Designing a minibinder against phosphohistidine phosphatase from Streptosporangiales

Target sequence: MGRRMSPSTRTLVVVRHAKAGHEPGLSDPERPLTGRGERDAREAGEHIRKLRPALVLASPSVRTRRTAELLGLDAPVEIERDIYEAFPDDLLGLLRRTDPGVGSLVLVGHNPGVHELVASLTGERVDGFPPGAFAVIELAGPWEEAGAGSGRLVRTYHP

Starting binder: MDRPPKTREELLRFVRALKAAMAEARARGEKTFDVRAWVDREMPGFFTEEERRFLYLYEYGWDD

Modelled complex:
């Protein structure tokens, strides 16, 4: 049962997964977070929790799933294959399909896709979007109308 | 010699090849990777301007 939508805004938090390690023999989807990455994810979660997100979408890779877990949010986490290796249009499509009852959404993904998504939605290119960074965007209308220039950049966070 | 825009699946194959090249460079101990040189060296005019711009952004993903 979805909640009644706010009459004017939706909150989107775009998160680049936290710092991941590199190890011979591991495929890209299997790369784990580093110890620094785990600490950064927990810290980012302290900030994001204050926004009381209703839903978290994460790419299926180990590093994005672990980032989503360590954010420590009370919201359910759903795995979305379309986030892995996404182009910006793929991410916009995902936003447009979000349940209308969701007032606030966290998206955990990868560069360059998530960095470009922020730029497209807001018309502002944030300088740097390092692992564990996030951007808070307010969309003026329903998810189905998400598109270029449809959001306002509220704040950014860098670890 | 310009080519038509890649389909998403075709472009994704090049993304994966670029990521593999970056992983090999990292395995050799390289501290940086010249994404633009990789994209532009082998196939002049092969990518559209939009495709090149997108692929160049993998420079920001070196520590990803």
């Amino acid at each position: 049962m979805g909640r009644r939508m706010s009459p004017s805004t939706r909150t989107l938090v775009v998160v680049r997964h936290a710092k991941a390690g590199h190890e011979p023999g591991l495929s890209d989807p299997e790369r784990p977070l580093t110890g620094r990455g785990e600490r950064d994810a927990r810290e980012a979660g302290e900030h994001i929790r204050k926004l009381r997100p209703a839903l978290v979408l994460a790419s299926p890779s180990v590093r994005t799933r672990r980032t989503a877990e360590l954010l420590g949010l009370d919201a359910p986490v759903e795995i979305e294959r379309d986030i892995y290796e996404a182009f910006p249009d793929d991410l916009l499509g995902l936003l447009r399909r979000t349940d209308p009852g969701v007032g606030s959404l966290v998206l955990v993904g990868h560069n360059p896709g998530v960095h470009e998504l922020v730029a497209s939605l807001t018309g502002e290119r944030v300088d740097g979007f390092p692992p564990g960074a996030f951007a808070v965007i307010e969309l003026a209308g329903p998810w189905e109308e998400a598109g270029a220039g449809s959001g306002r950049l509220v704040r950014t966070y860098h670890p | 010699m310009d080519r038509p825009p890649k389909t998403r699946e075709e472009l994704l194959r090049f993304v994966r090849a670029l990521k593999a090249a970056m992983a090999e460079a990292r395995a050799r101990g390289e501290k940086t990777f010249d994404v633009r040189a990789w994209v532009d060296r082998e196939m002049p005019g092969f990518f559209t301007e939009e495709e090149r711009r997108f692929l160049y952004l993998y420079e920001y993903g070196w520590d990803d």

Every structure and every effect on binding here is a computer prediction rather than a measurement.

1. Q: With the starting binder as our template, how well does it bind after L11F and K19Q? A: Far less well, the prediction says. In the binder's first helix, Leu11 rests on target Phe87, and Lys19 forms salt bridges with target Asp28 and Glu85. Added bulk or lost charge could be responsible, but the variant has no reliable pose to inspect.

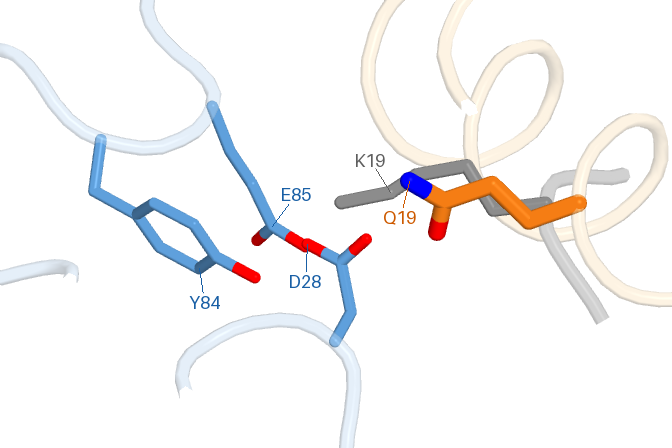
K19Q near target Asp28, Tyr84 and Glu85, with the old side chain gray, the new one orange and target residues blue. Only one of the repeated predictions is pictured each time, with dashes for its possible hydrogen bonds; the text follows the consensus of the predictions, so the two can differ.

2. Q: Are R26L and D64E an upgrade over the template? A: No, they are a large predicted downgrade. Binder Arg26 hydrogen-bonds to target His22, which a leucine side chain cannot do, while terminal Asp64 engages target Arg16, His17 and Arg31. The variant's placement is uncertain, and neither replacement can be singled out.

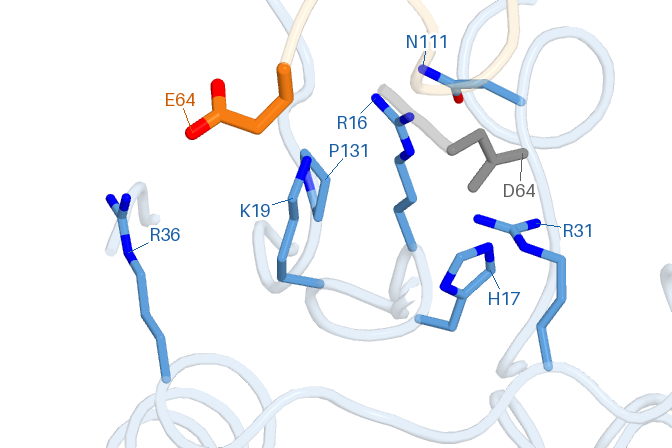
D64E overlaid on the template's pose, near target Arg16, His17 and Arg31.

3. Q: Judge Y58F with D64E: does binding drop? A: Yes, it is predicted to drop. Tyr58, in the binder's third helix, lies against target Pro112. Phenylalanine keeps the ring and glutamate keeps the charge, yet no dependable pose emerges, so contacts cannot explain the loss.

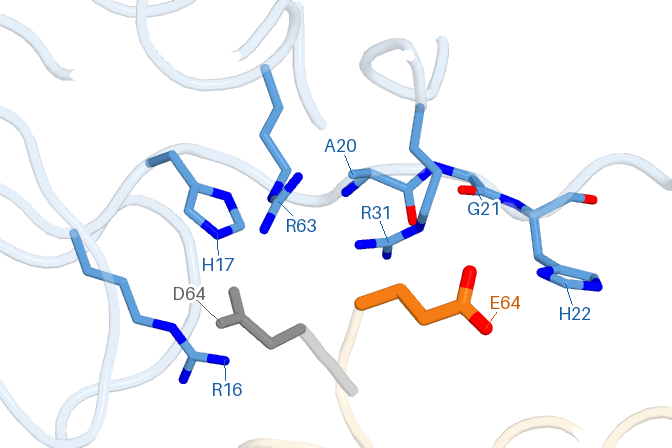
D64E near target Arg16, His17 and Arg31.

4. Q: After G61L, how well does the binder bind? A: It is expected to bind less well than before. Gly61, in the third helix, only grazes target Arg16. Leucine may be hard to accommodate in these surroundings, though the model cannot place the variant with confidence.

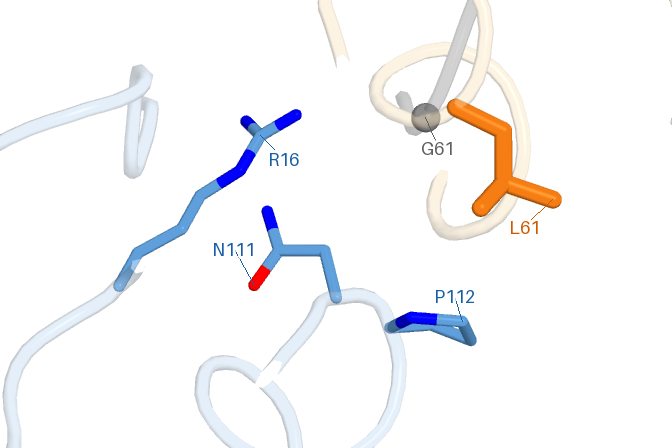
G61L near target Arg16, Asn111 and Pro112.

5. Q: Is D63R an upgrade? A: No, it is a steep downgrade in predicted binding. Asp63, in the binder's tail, brushes target Arg16, Lys19 and Pro131. No trustworthy pose results, but a positive charge beside two positive target residues plausibly brings repulsion.

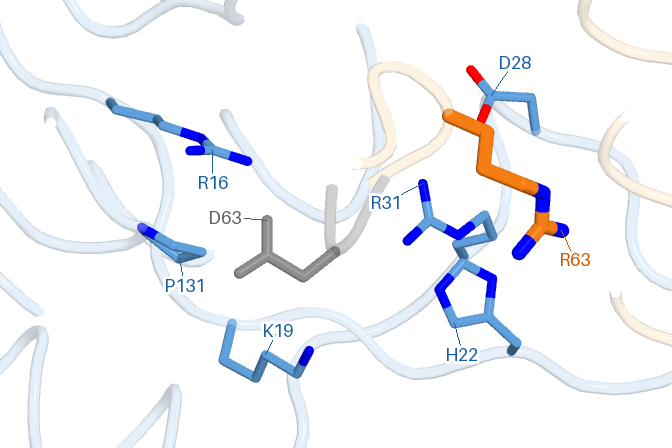
D63R overlaid on the template's pose, near target Arg16, Lys19 and Pro131.

6. Q: Does binding drop with R8W? A: Yes, predicted binding falls sharply. Arg8, in the binder's first helix, forms a salt bridge with target Asp90. Neutral tryptophan cannot supply that pairing, a likely cause, although the new pose is unresolved.

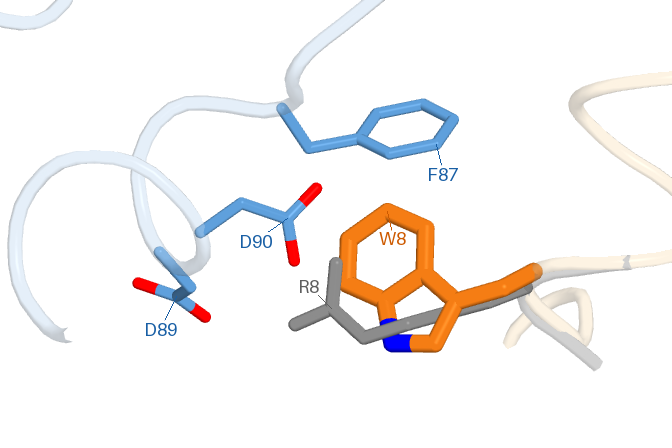
R8W overlaid on the template's pose, near target Phe87, Asp89 and Asp90.

7. Q: How does the binder fare after R16Y and F54W? A: It is predicted to bind less well. Binder Arg16 pairs with target Glu85, and binder Phe54 nestles against target Phe87, Pro88 and Pro112. Losing the charge or enlarging the ring could hurt; the pose is too uncertain to say more.

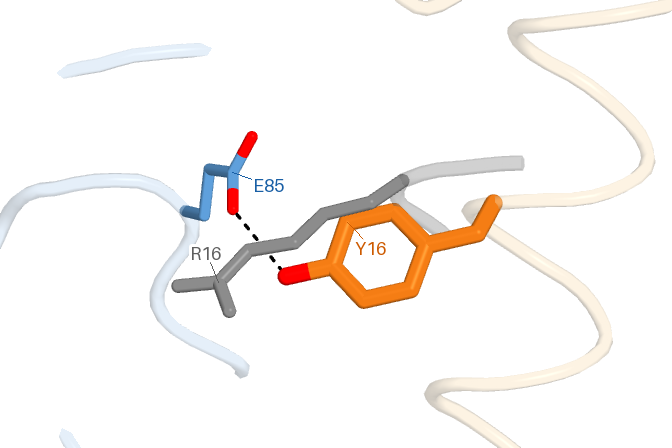
R16Y near target Glu85.

8. Q: Do L11Y and D63R improve on the template? A: No, the model makes them a major downgrade, again without a credible pose. Tyrosine puts a larger, more polar group where binder Leu11 meets target Phe87. But D63R alone does comparable damage, so we learn little about position 11.

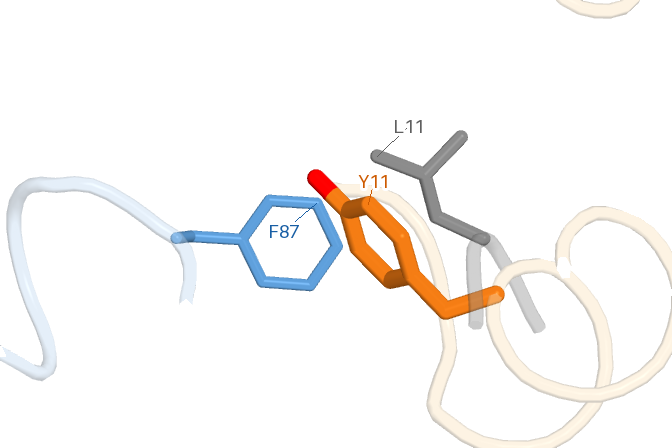
L11Y overlaid on the template's pose, near target Phe87.

9. Q: Judge Y60D with G61L: does binding drop? A: No, it climbs greatly in the prediction, and this variant becomes the template. Binder Tyr60 and Gly61 hardly reach the target. Now Asp60 hydrogen-bonds through its backbone to target Arg16 and through its side chain to the backbone of target Phe129, while Leu61 leans on target Asn111. Binder Val15 and Tyr56 gain packing, although some contacts go, including the bridge from binder Lys19 to target Glu85. Since G61L alone hurts, the smaller, acidic neighbor may let leucine settle in. Y60D is never tested alone.

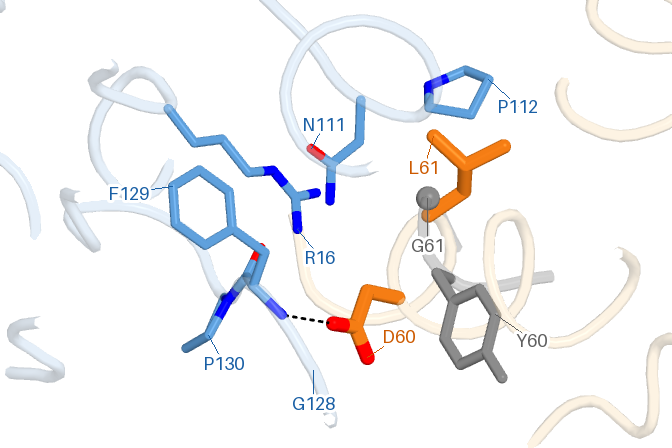
Y60D and G61L near target Arg16, Asn111, Pro112 and Phe129.

10. Q: After L57F, how well does the binder bind? A: Better than before, by the prediction, so we carry the replacement into the template. In the binder's third helix, Leu57 touches target His115 and Glu116; phenylalanine keeps both and reaches Ala119. The broader ring seems to cover more of this target helix. Binder Tyr56 also gains a hydrogen bond to the backbone of target Val126.

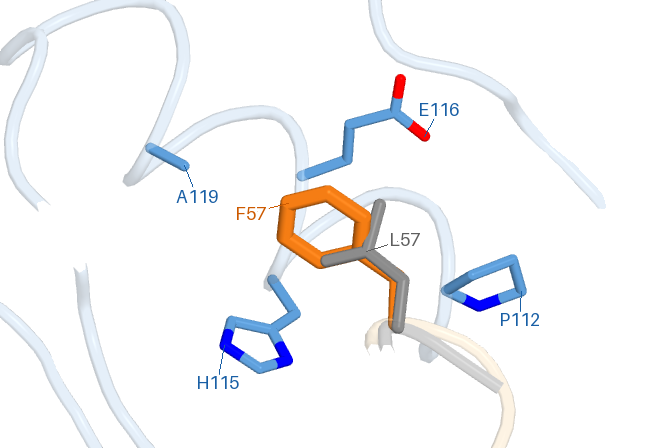
L57F near target His115, Glu116 and Ala119.

11. Q: Are R8T and L61W an upgrade? A: No, they are a predicted downgrade, and the template stays. Binder Thr8 still touches target Phe87 but gives up arginine's bonds to Asp90 and the Glu85 backbone. Binder Trp61 keeps leucine's packing on target Asn111 and Pro112 and adds a hydrogen bond. Elsewhere, binder Lys19 takes over the Glu85 bridge from binder Arg16. The lost charge at position 8 is a suspect, as in round 6, but tryptophan may contribute.

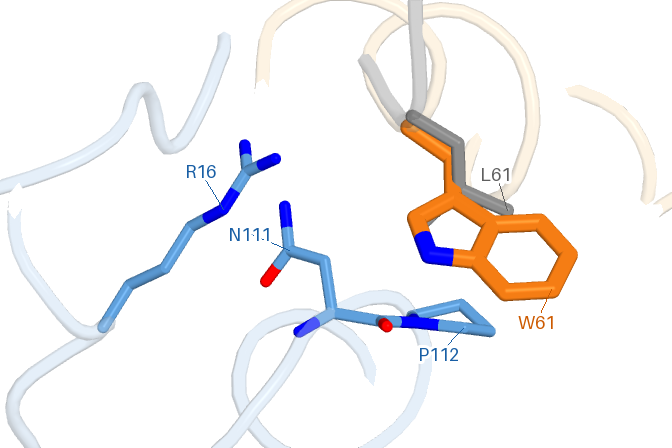
L61W near target Arg16, Asn111 and Pro112.

12. Q: Does binding drop with F57I? A: Yes, the computed drop is large. Binder Ile57 contacts target Pro112, His115 and Glu116 but misses Ala119. The pose shifts, and binder Tyr56 loses its bond to target Val126. Hydrophobicity alone appears insufficient here; the ring's reach and shape seem to matter.

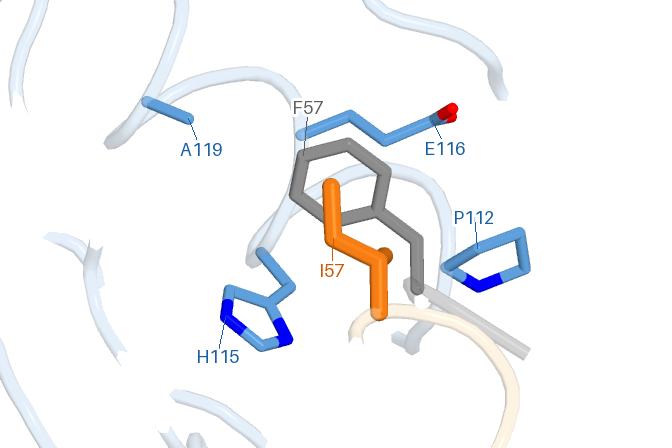
F57I near target Pro112, His115, Glu116 and Ala119.

13. Q: What is binding like after L12H and D60S? A: It is expected to be much weaker. Binder position 12 moves from target Glu85 to Phe87, and binder Arg16 loses its Glu85 bridge as binder Lys19 gains one. Ser60 bonds to target Asn111 in place of the Phe129 backbone. Aspartate may anchor the third helix better, but both helices change, so the cause remains open.

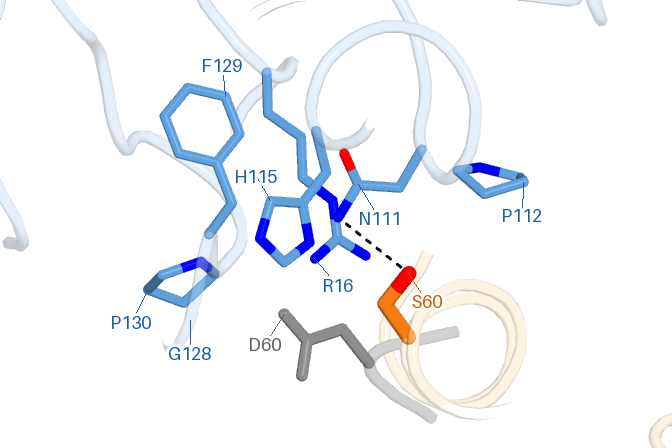
D60S near target Arg16, Asn111 and Phe129.

14. Q: Are D60E and D63R an upgrade? A: No, the prediction is a downgrade. The longer binder Glu60 touches target Gly128 and loses the bond to Phe129. In this template, binder Asp63 bonds to target Arg16, pairs with Lys19 and rests on Pro131; arginine exchanges all that for packing on Pro130. The charge reversal echoes round 5, though either replacement could cost something.

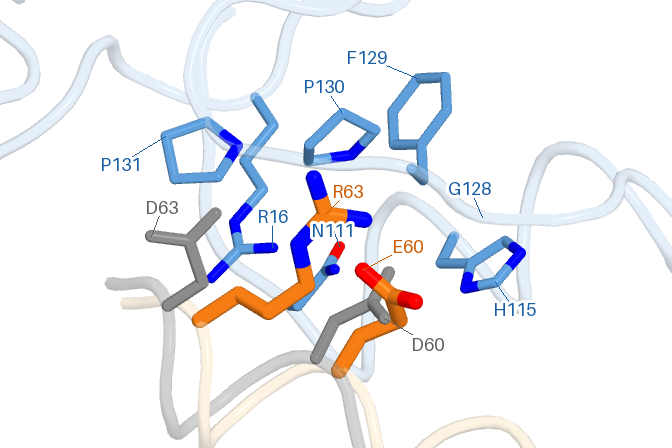
D60E and D63R near target Arg16, Gly128, Phe129 and Pro130.

15. Q: Judge D64A: does binding drop? A: No, predicted binding holds about steady, and we keep the template. Binder Asp64 forms salt bridges with target Arg16 and Arg31 and a hydrogen bond to His17. Alanine retains only a backbone bond to target Ala20, and binder Tyr56 loses its Val126 bond. Perhaps charged contacts at a flexible chain end add little once the rest is anchored.

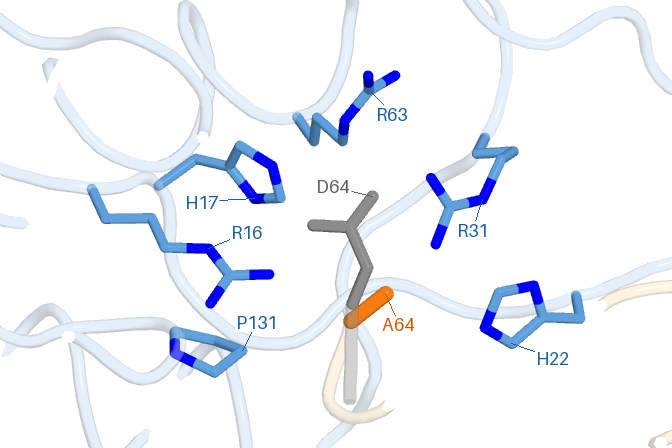
D64A near target Arg16, His17 and Arg31.

16. Q: After Y56L and F57I, how well does the binder bind? A: Less well, as modelled. Binder Leu56 has no lasting contact where tyrosine holds target His115 and Val126, and Ile57 merely skims target Pro112 and Glu116. F57I is already harmful alone, so this round does not show that Tyr56 is essential.

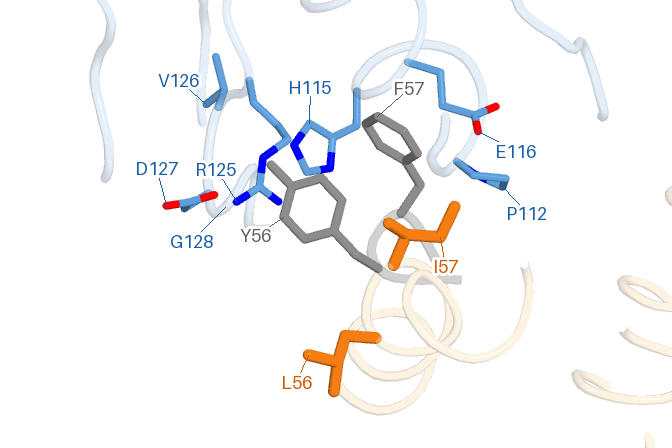
Y56L and F57I near target Pro112, His115, Glu116 and Val126.

17. Q: Are Y58F and D64L an upgrade? A: No, they are a sideways move in the prediction, and neither is kept. Binder Phe58 sits on target Pro112 just as tyrosine does, suggesting the hydroxyl is dispensable. Leu64 gives up the salt bridges, keeps the backbone bond to target Ala20 and touches His22, again suggesting a tolerant chain end.

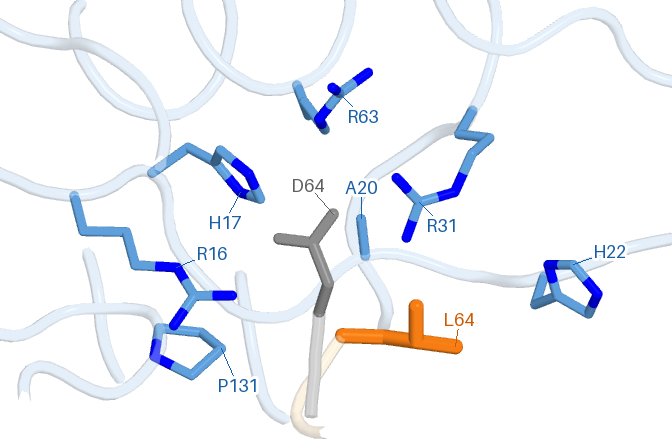
D64L near target Arg16, Ala20, His22 and Arg31.

The best design is the round 10 template, carrying L57F, Y60D and G61L. Its interface is modelled confidently, and it is predicted to bind far better than the start.

Final binder: MDRPPKTREELLRFVRALKAAMAEARARGEKTFDVRAWVDREMPGFFTEEERRFLYFYEDLWDD

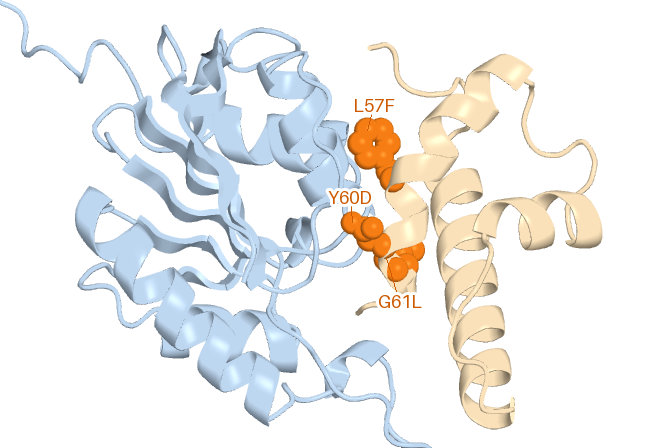
The final complex, with the target pale blue, the binder pale orange and side chains that differ from the start as orange spheres.

What does this target want? Along the binder's first helix, the predictions favor positive side chains, especially Arg8 facing target Asp90. Binder Arg16 and Lys19 meet target Glu85 and Asp28, and Leu11 and Val15 cover target Phe87, though none is tested alone. In the third helix, they favor phenylalanine at 57 against target His115, Glu116 and Ala119, and a short, acidic Asp60 at the target's Phe129 backbone together with Leu61 on Asn111 and Pro112. The tail does best with Asp63 beside the target's positive Arg16 and Lys19.

The predictions argue against arginine at binder position 63, isoleucine at 57, removing the charge at 8, and introducing Leu61 while Tyr60 remains. In the final template, position 58 appears to accept either tyrosine or phenylalanine, and position 64 tolerates alanine or leucine despite aspartate's many contacts.